Designing a minibinder for a Rouxiella DUF1090 protein

How can one small protein satisfy an exposed, largely nonpolar stretch of chain and also helices crowded with both positive and negative charge? That is the problem posed by this site on a DUF1090 domain-containing protein from Rouxiella.

Target sequence: MKTTLATLLALPAIALATSAYASTPPQTCATKQQEIKQQLEYAHQHNNKEQIAGLQKALTESQEHCTESGLQADKQQKIAEKQEKVNERTRELKKAQATGDKDKIAKQQKKLDESLHELNEVSTR

Starting binder, 93 residues: MKIEVFFLDGLIDYDLAEALILLGEYIIENFDKNAEINFQIKDDELIYHISGDEEIDVEGEDVYNGIFIVRTKNKTLRIEYDPDEEELIVEEI

Structure prediction before any mutation:
């Protein structure tokens, strides 16, 4: 019998990771391009041709078009998106609380907590 | 590791991460038990590498909302992650 639940965090067959090589990167064009270069080095070491091609395109696009005002606009857009997700999860939690269904409440609380974490991450980098 | 998911900008999306883990599990269970799958996310774009015995292609139809097209030799599937139920909705097209 195979017990392959979403709680398989301890199993070596499934890995979830961020590829952020800078723990708290300043938001400049130079630091963003440096992150892409670090990811390119990783992709080369693993001979991942699709990842290499995508990252090379991203680096070229950044070098040709990145501006500090554009980065700030992108950040504000991401903040707005994450804020809307938080608002939606808050509404869903209130609906779940009204039902009294403990499983629905726990799930929506988890979803709200995740959305708050995402908002915080995008707001503080 | 059979399934790896990376967010290249360092900003994890928990719903999308779960969607990709479930998608990878679905591919292994239903199409290629020997597949090793690497998913990478950059600005809502899916980059993937699948090694194994079968030819399997994955396209992000709407990556932000967890909607993918999976193509094998015999089938084309539209797969959508439902974040409220934490399940995949699979439709053969």
């Amino acid at each position: 019998m195979k017990t392959t639940l979403a709680t398989l965090l301890a199993l070596p067959a499934i890995a979830l990771a961020t590829s952020a090589y800078a723990s708290t990167p300043p938001q400049t064009c130079a630091t963003k391009q440096q992150e892409i270069k670090q990811q390119l080095e990783y992709a080369h070491q693993h001979n991942n041709k699709e990842q290499i091609a995508g990252l090379q395109k991203a680096l070229t696009e950044s070098q040709e078009h990145c501006t500090e005002s554009g980065l700030q606009a992108d950040k504000q857009q991401k903040i707005a998106e994450k804020q809307e997700k938080v608002n939606e999860r808050t509404r869903e939690l209130k609906k779940a609380q009204a039902t009294g269904d403990k499983d629905k409440i726990a799930k929506q609380q988890k979803k709200l907590d995740e959305s708050l974490h995402e908002l915080n991450e995008v707001s503080t980098r | 590791m059979k399934i790896e998911v990376f967010f290249l900008d360092g900003l994890i999306d928990y719903d999308l991460a779960e969607a990709l883990i479930l998608l990878g599990e679905y591919i292994i269970e239903n199409f290629d038990k020997n597949a090793e799958i690497n998913f990478q996310i950059k600005d809502d774009e899916l980059i993937y590498h699948i090694s194994g015995d079968e030819e399997i292609d994955v396209e992000g139809e709407d990556v932000y909302n967890g909607i993918f097209i999976v193509r094998t030799k015999n089938k084309t599937l539209r797969i959508e992650y439902d974040p409220d139920e934490e399940e995949l909705i699979v439709e053969e097209i």

All structures and binding outcomes here come from computation rather than experiment. Each design mutates the best binder so far, the incumbent, and is compared with it. Target residues are marked as such; all others belong to the binder.

1. What does Asp13Arg/Ile21His/Asn38Leu do? Prediction: the design ranks far lower, with no reliable binding arrangement. Loop residue Asp13 forms salt bridges with target Lys82 and Lys85, which arginine would probably repel. Histidine may also suit target Ile14 less than nonpolar Ile21 does, so the cause is not isolated.

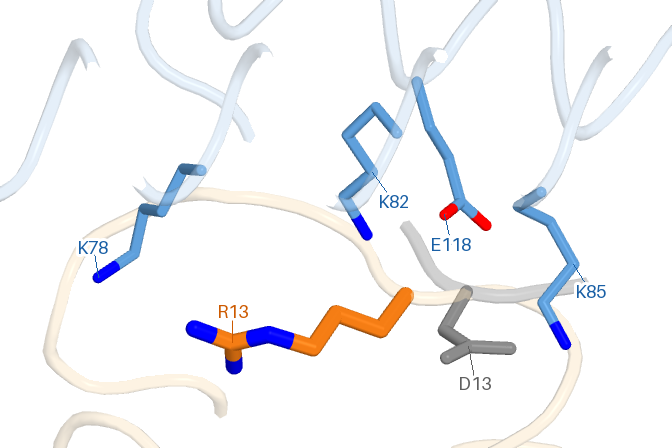
Asp13Arg near target Lys82, Lys85 and Glu118, with the old side chain gray, the new orange and target residues blue. The close-ups each come from a single predicted structure, whose polar contacts are dashed; a bond that most other predictions lack is treated as absent in the text.

2. How does Ile3Phe/Tyr14Gly/Glu25Tyr fare? Prediction: it is a poorer predicted binder. Tyr25 reaches target Leu9 through Leu11, but position 3 loses its backbone hydrogen bond to target Ala15. Glycine removes the ring lying against target Glu114, His117 and Glu118, and may loosen the binder's first helix.

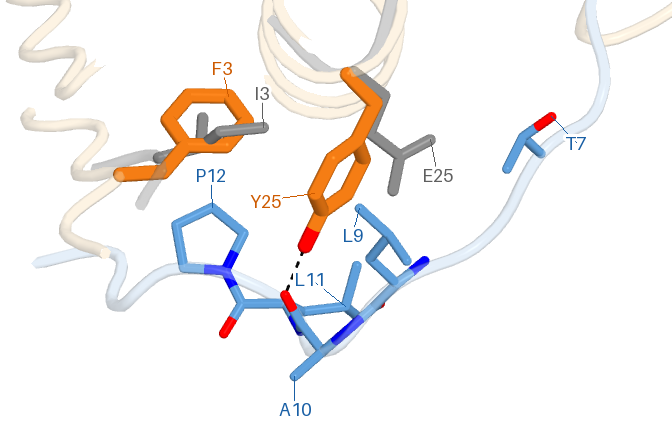
Glu25Tyr and Ile3Phe near target Leu9 through Pro12, with the old binder overlaid on the new pose.

3. What follows from Val5Trp/Asp13Arg/Tyr48Asn? Prediction: it ranks much lower and cannot be placed with confidence. Val5, in the first strand, pairs with the backbone of target Ala15 and Ala17. Tryptophan might crowd that pairing, though Arg13 is again a suspect.

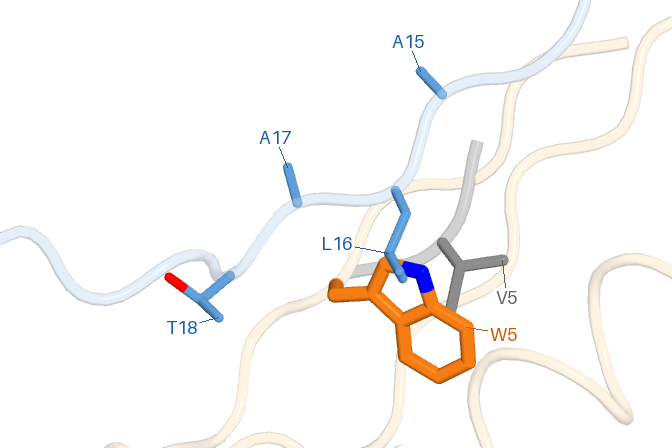
Val5Trp, overlaid on the earlier pose, beside target Ala15 through Thr18.

4. Where does Lys2Asp/Leu11Gln/Gln40Ser rank? Prediction: about level with the incumbent, which stays. As the binder moves, position 2 loses its backbone bond to target Ala13. Gln11 still meets target Val122 and Arg125, and Ser40 hydrogen-bonds to target Gln51, perhaps compensating.

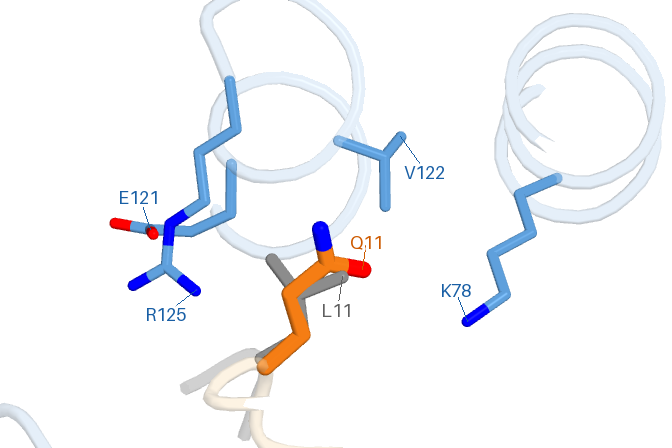
Leu11Gln near target Glu121, Val122 and Arg125.

5. What about Ile3Val/Phe6Ser/Tyr64Glu? Prediction: the rank hardly changes, and the mutations are dropped. Positions 3 and 6 let go of target Ala15 and Ala17. The repositioned binder may make up for this elsewhere, as Asp43 pairs with target Lys32 and Ile47 meets target Gly54.

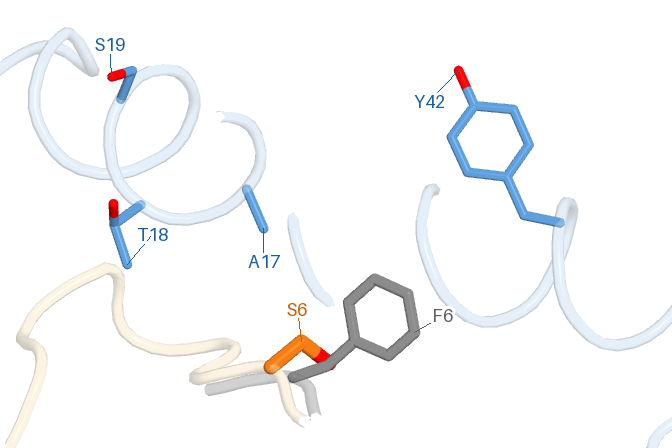
Phe6Ser near target Ala17, Thr18, Ser19 and Tyr42.

6. How does Phe7Lys/Ile47Leu/Tyr48Phe compare? Prediction: it is a far poorer predicted binder, without a dependable pose. Phe7 makes backbone bonds with target Ala17 and Ser19. The other mutations are conservative and at positions with little contact, so a charge in the pairing strand is the likeliest cause.

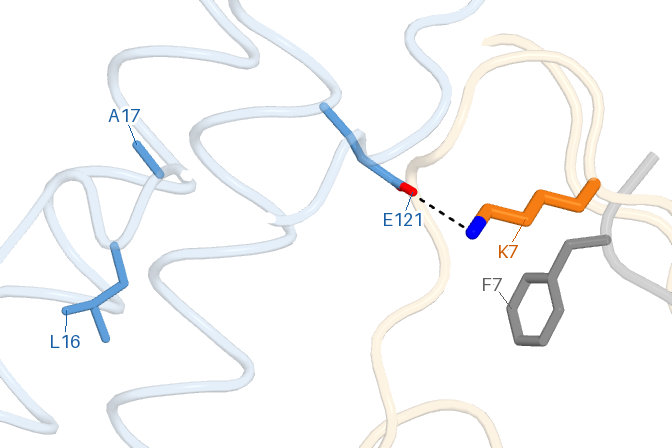
Phe7Lys near target Leu16, Ala17 and Glu121.

7. What comes of Tyr14His/Tyr48Phe/Tyr64Met? Prediction: a near tie leaves the incumbent in place. His14 covers less of the target helix than tyrosine but adds a hydrogen bond to target Glu118. Tyr48Phe is tolerated here, strengthening the case against Lys7 in design 6.

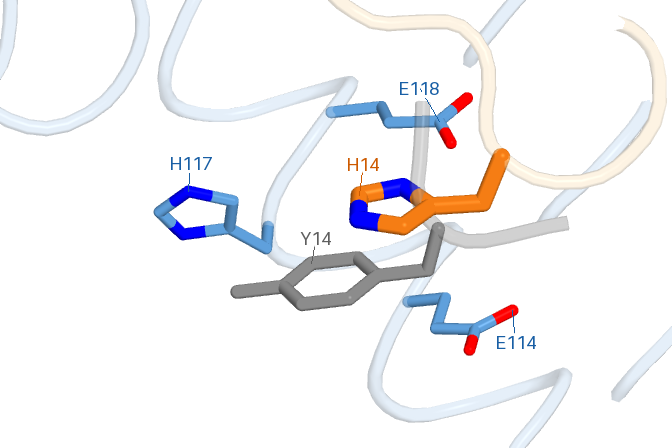
Tyr14His beside target Glu114, His117 and Glu118.

8. What does Leu8Met/Tyr14Arg/Tyr64Gln do? Prediction: it ranks lower. Loop residue Leu8 rests against target Gln39 and Leu55 and bonds to the former through its backbone. In an altered pose, Met8 meets target Gly54 and Leu55 without that bond, while Arg14 loses contact with target His117. Either loss could matter.

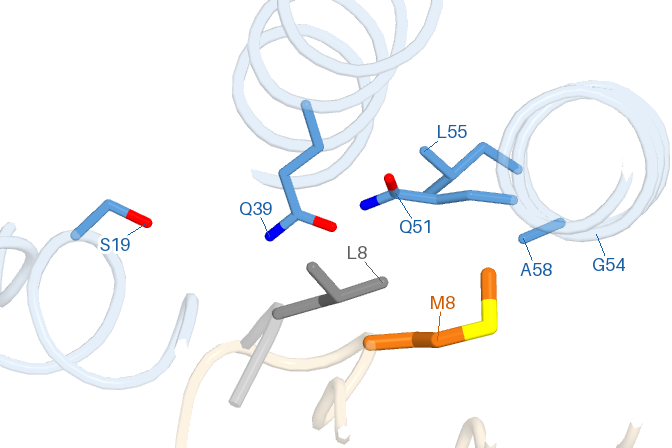
Leu8Met near target Gln39, Gly54 and Leu55.

9. How does Ile3Val/Ile12Thr/Ala17Gln fare? Prediction: it ranks about the same and is not kept. Position 12 trades contact with target Thr18 for a backbone bond to target Glu121. Gln17 leaves target Leu16 and the strand pairing frays, so the contacts do not readily explain the tie.

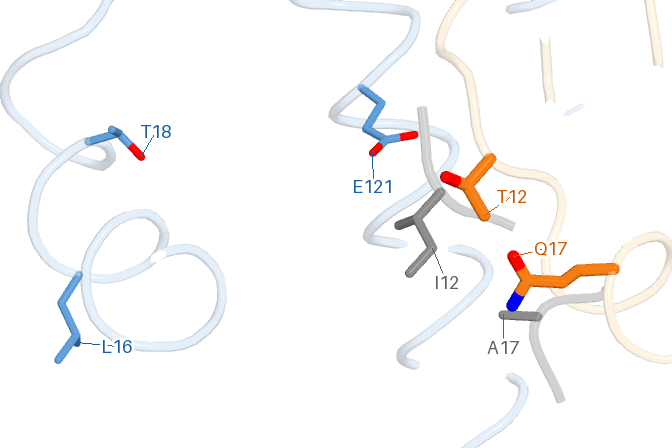
Ile12Thr and Ala17Gln near target Leu16, Thr18 and Glu121.

10. What about Phe7His/Ile21Arg/Glu85Ala? Prediction: it ranks far lower, and its placement is uncertain. Phe7 in the pairing strand and Ile21, which lies against target Ile14, both become polar. That plausibly suits this greasy target segment poorly. Glu85 has only a glancing contact with target Lys107 to lose.

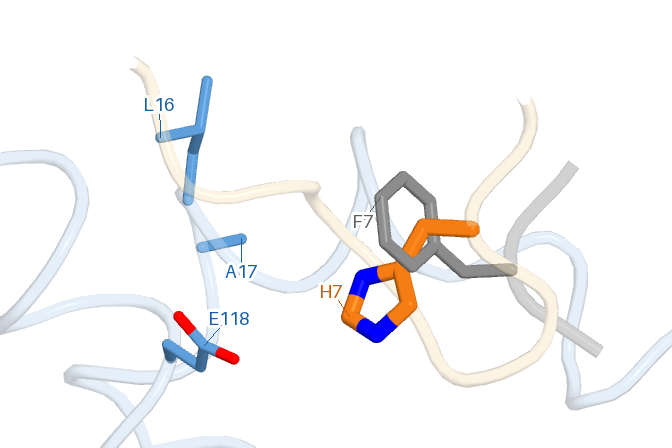
Phe7His near target Leu16, Ala17 and Glu118.

11. Where does Lys42His/Tyr64Gln/Glu86Asp rank? Prediction: higher, making it the new incumbent. Lys42, in the second strand, sits near the like charge of target Lys32. Mostly neutral histidine probably relieves that repulsion, and it nestles against target Lys32, Ile36 and Ala58. The shorter Asp86 keeps a salt bridge to target Lys111 and swaps target Lys110 for Lys107. Elsewhere, Asn38 and Gln40 gain hydrogen bonds to target Gln51 and Gln39, respectively. No single mutation can be credited.

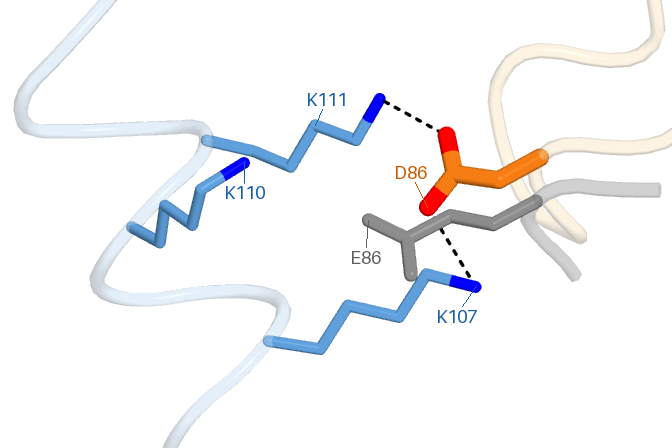
Glu86Asp near target Lys107, Lys110 and Lys111.

12. What follows from Lys2Arg/Tyr14His/His42Leu? Prediction: it is a better predicted binder and becomes the incumbent. The strand pairing slides along the target, with position 2 bonding to target Ala17 instead of Ala13. His14 adds a hydrogen bond to target Glu118, while nonpolar Leu42 keeps target Ile36 and Ala58 and leaves target Lys32. Tyr14His brings no gain in design 7, so the other mutations or the combination may be responsible.

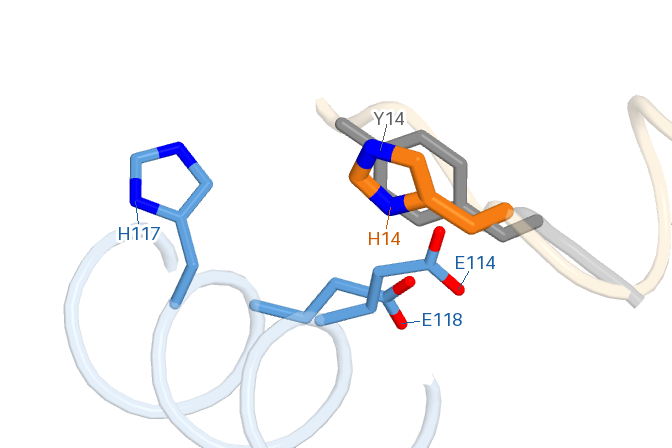
Tyr14His with target Glu114, His117 and Glu118.

13. How does Ile12Thr/Asp13Pro/Glu45Leu compare? Prediction: it ranks much lower, with no trustworthy pose. In the incumbent, Ile12 lies against target Tyr21 and Ala22, while Asp13 and Glu45 pair with target Lys82 and Lys57. Removing both acids probably hurts, and proline may distort the loop.

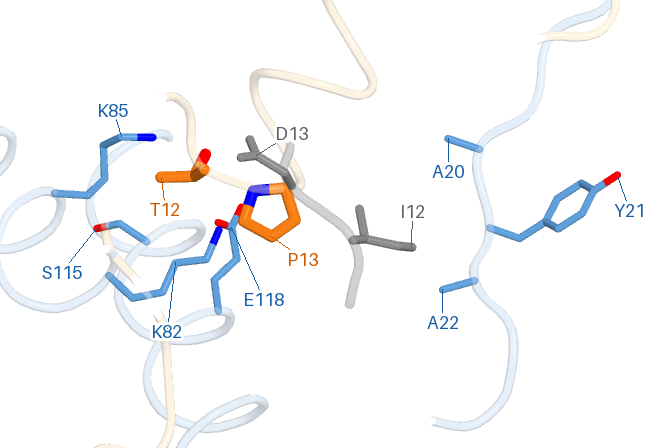
Ile12Thr and Asp13Pro, overlaid on the earlier pose, near target Tyr21, Ala22 and Lys82.

14. What comes of Met1Val/Val5Tyr/Asp44Glu? Prediction: it is a comparable predicted binder, and the incumbent stays. Position 5 loses its backbone bonds to target Ser19 and Tyr21, and position 44 exchanges a salt bridge with target Lys78 for proximity to target Glu81. Leu11 gains target Arg125, which hardly explains the tolerance.

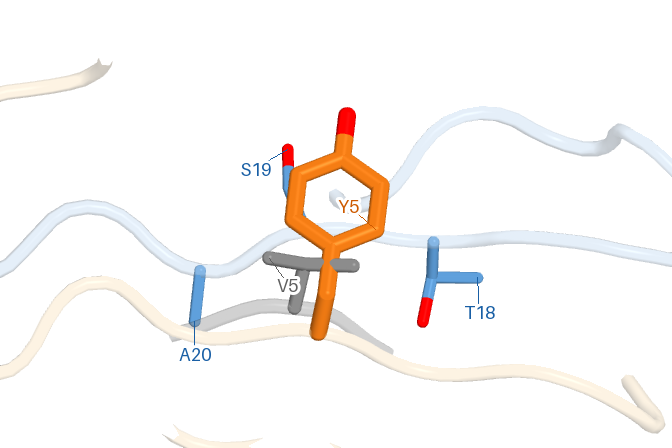
Val5Tyr beside target Thr18, Ser19 and Ala20.

15. What does Phe7His/Ile12Asn/Asp43Tyr do? Prediction: it ranks far lower, and no convincing complex emerges. Phe7 and Ile12 both cover target Ala22 in the incumbent, so polar replacements may undo a small hydrophobic cluster. Tyrosine also removes the charge that pairs Asp43 with target Lys32.

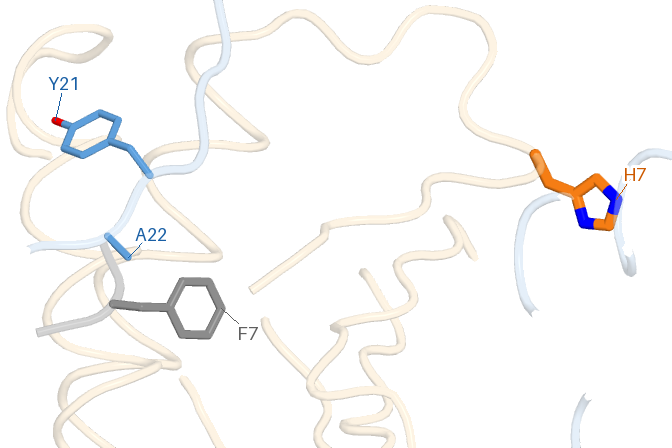
Phe7His, overlaid on the earlier pose, beside target Tyr21 and Ala22.

16. How does Met1Glu/Ile12Trp/His49Leu fare? Prediction: it is a much poorer predicted binder and docks differently. Position 1 leaves target Ala17 through Ser19, and Trp12 meets target Leu8 instead of Tyr21 and Ala22, perhaps because it is too bulky. Leu49 lacks histidine's hydrogen bond to target Asn48.

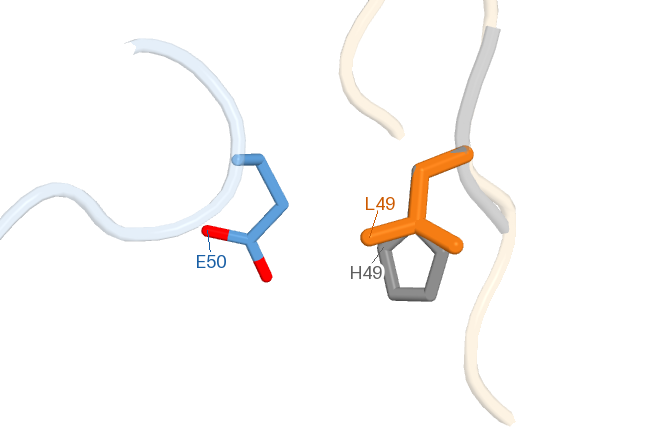
His49Leu near target Glu50, with the old binder overlaid on the new pose.

17. Where does Asp13Tyr/Lys33Val/Pro83Tyr rank? Prediction: far lower. Tyr13 touches target Lys82 but cannot form a salt bridge, and position 83 loses its backbone bond to target Lys111 as the binder moves. Position 33 makes no lasting contact either way, so the other mutations seem likelier causes.

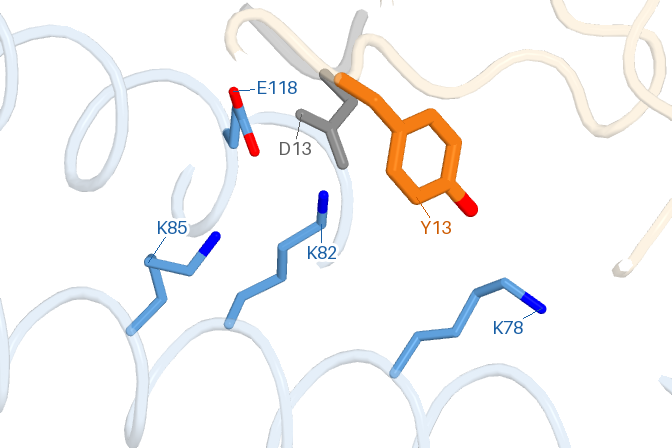
Asp13Tyr near target Lys82, Lys85 and Glu118.

18. What about Asp9Trp/Asp15Trp/Asp84Trp? Prediction: the result is a far poorer predicted binder. The tryptophans find plenty of surface, with Trp84 against target Glu92, Lys95 and Ala96. However, Asp15's salt bridges to target Lys85, Arg89 and Lys111 vanish, as does Asp84's to target Arg89. Bulk apparently cannot replace charge pairing here.

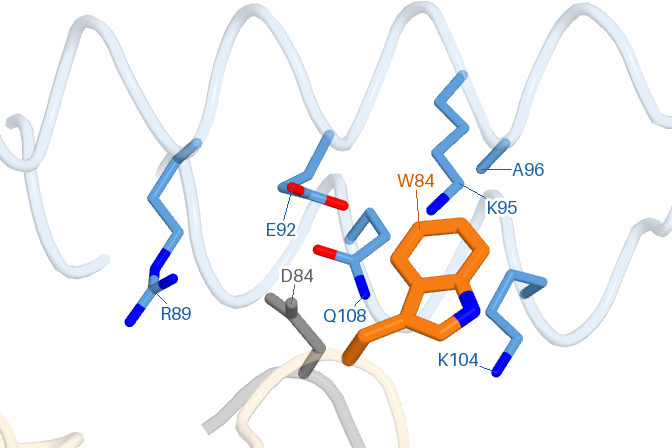
Asp84Trp near target Arg89, Glu92, Lys95 and Ala96.

19. How does Val5Ile/Ile12Phe/Gln40Trp compare? Prediction: it ranks much lower. Trp40 keeps a hydrogen bond to target Gln39, but Ile5 loses the pairing with target Ser19 and Tyr21, and Phe12 leaves target Tyr21 and Ala22. The larger side chains may together displace the strand.

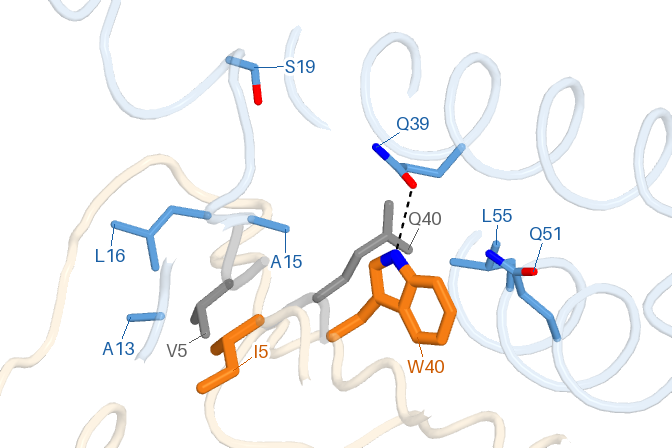
Val5Ile and Gln40Trp near target Leu16, Ser19, Gln39 and Gln51.

The overall best is design 12, which ranks far higher than the start and has a confidently predicted interface. It carries Lys2Arg/Tyr14His/Lys42Leu/Tyr64Gln/Glu86Asp.

Final sequence: MRIEVFFLDGLIDHDLAEALILLGEYIIENFDKNAEINFQILDDELIYHISGDEEIDVEGEDVQNGIFIVRTKNKTLRIEYDPDEDELIVEEI

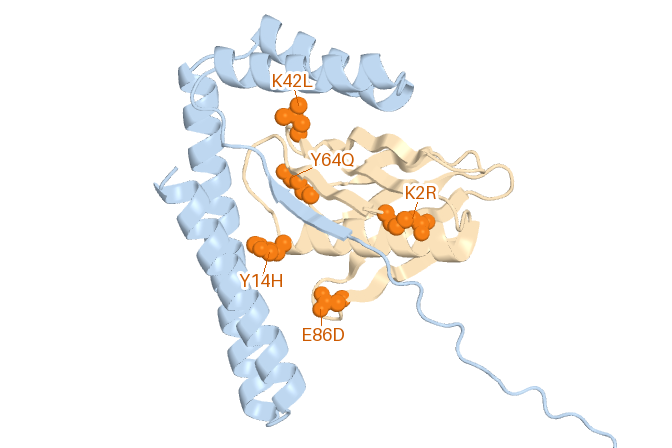
The final complex, with the target pale blue, the binder pale orange and side chains that differ from the start as orange spheres.

What does this target want? Because mutations come in groups, the lessons for single positions are inferences. The predictions favor a binder whose residues 2 to 7 pair, backbone to backbone, with target Ala17 through Ser23, with nonpolar Phe7 and Ile12 covering target Ala22. Every design with lysine or histidine at 7, or an aromatic at 12, ranks far lower. Positions 3, 5 and 6 tolerate some changes.

Against the target's basic residues, the predictions favor acids: Asp13 for target Lys82, Asp15 and Asp84 around target Arg89, and Asp86 for target Lys107 and Lys111. Asp43 and Glu45 add further salt bridges. They also favor an uncharged residue such as leucine at 42, beside target Ile36 and Ala58, and a histidine or tyrosine ring at 14, beside target Glu114 and Glu118. They argue against glycine or arginine at 14, against losing Asp13, and against trading salt bridges for aromatic bulk.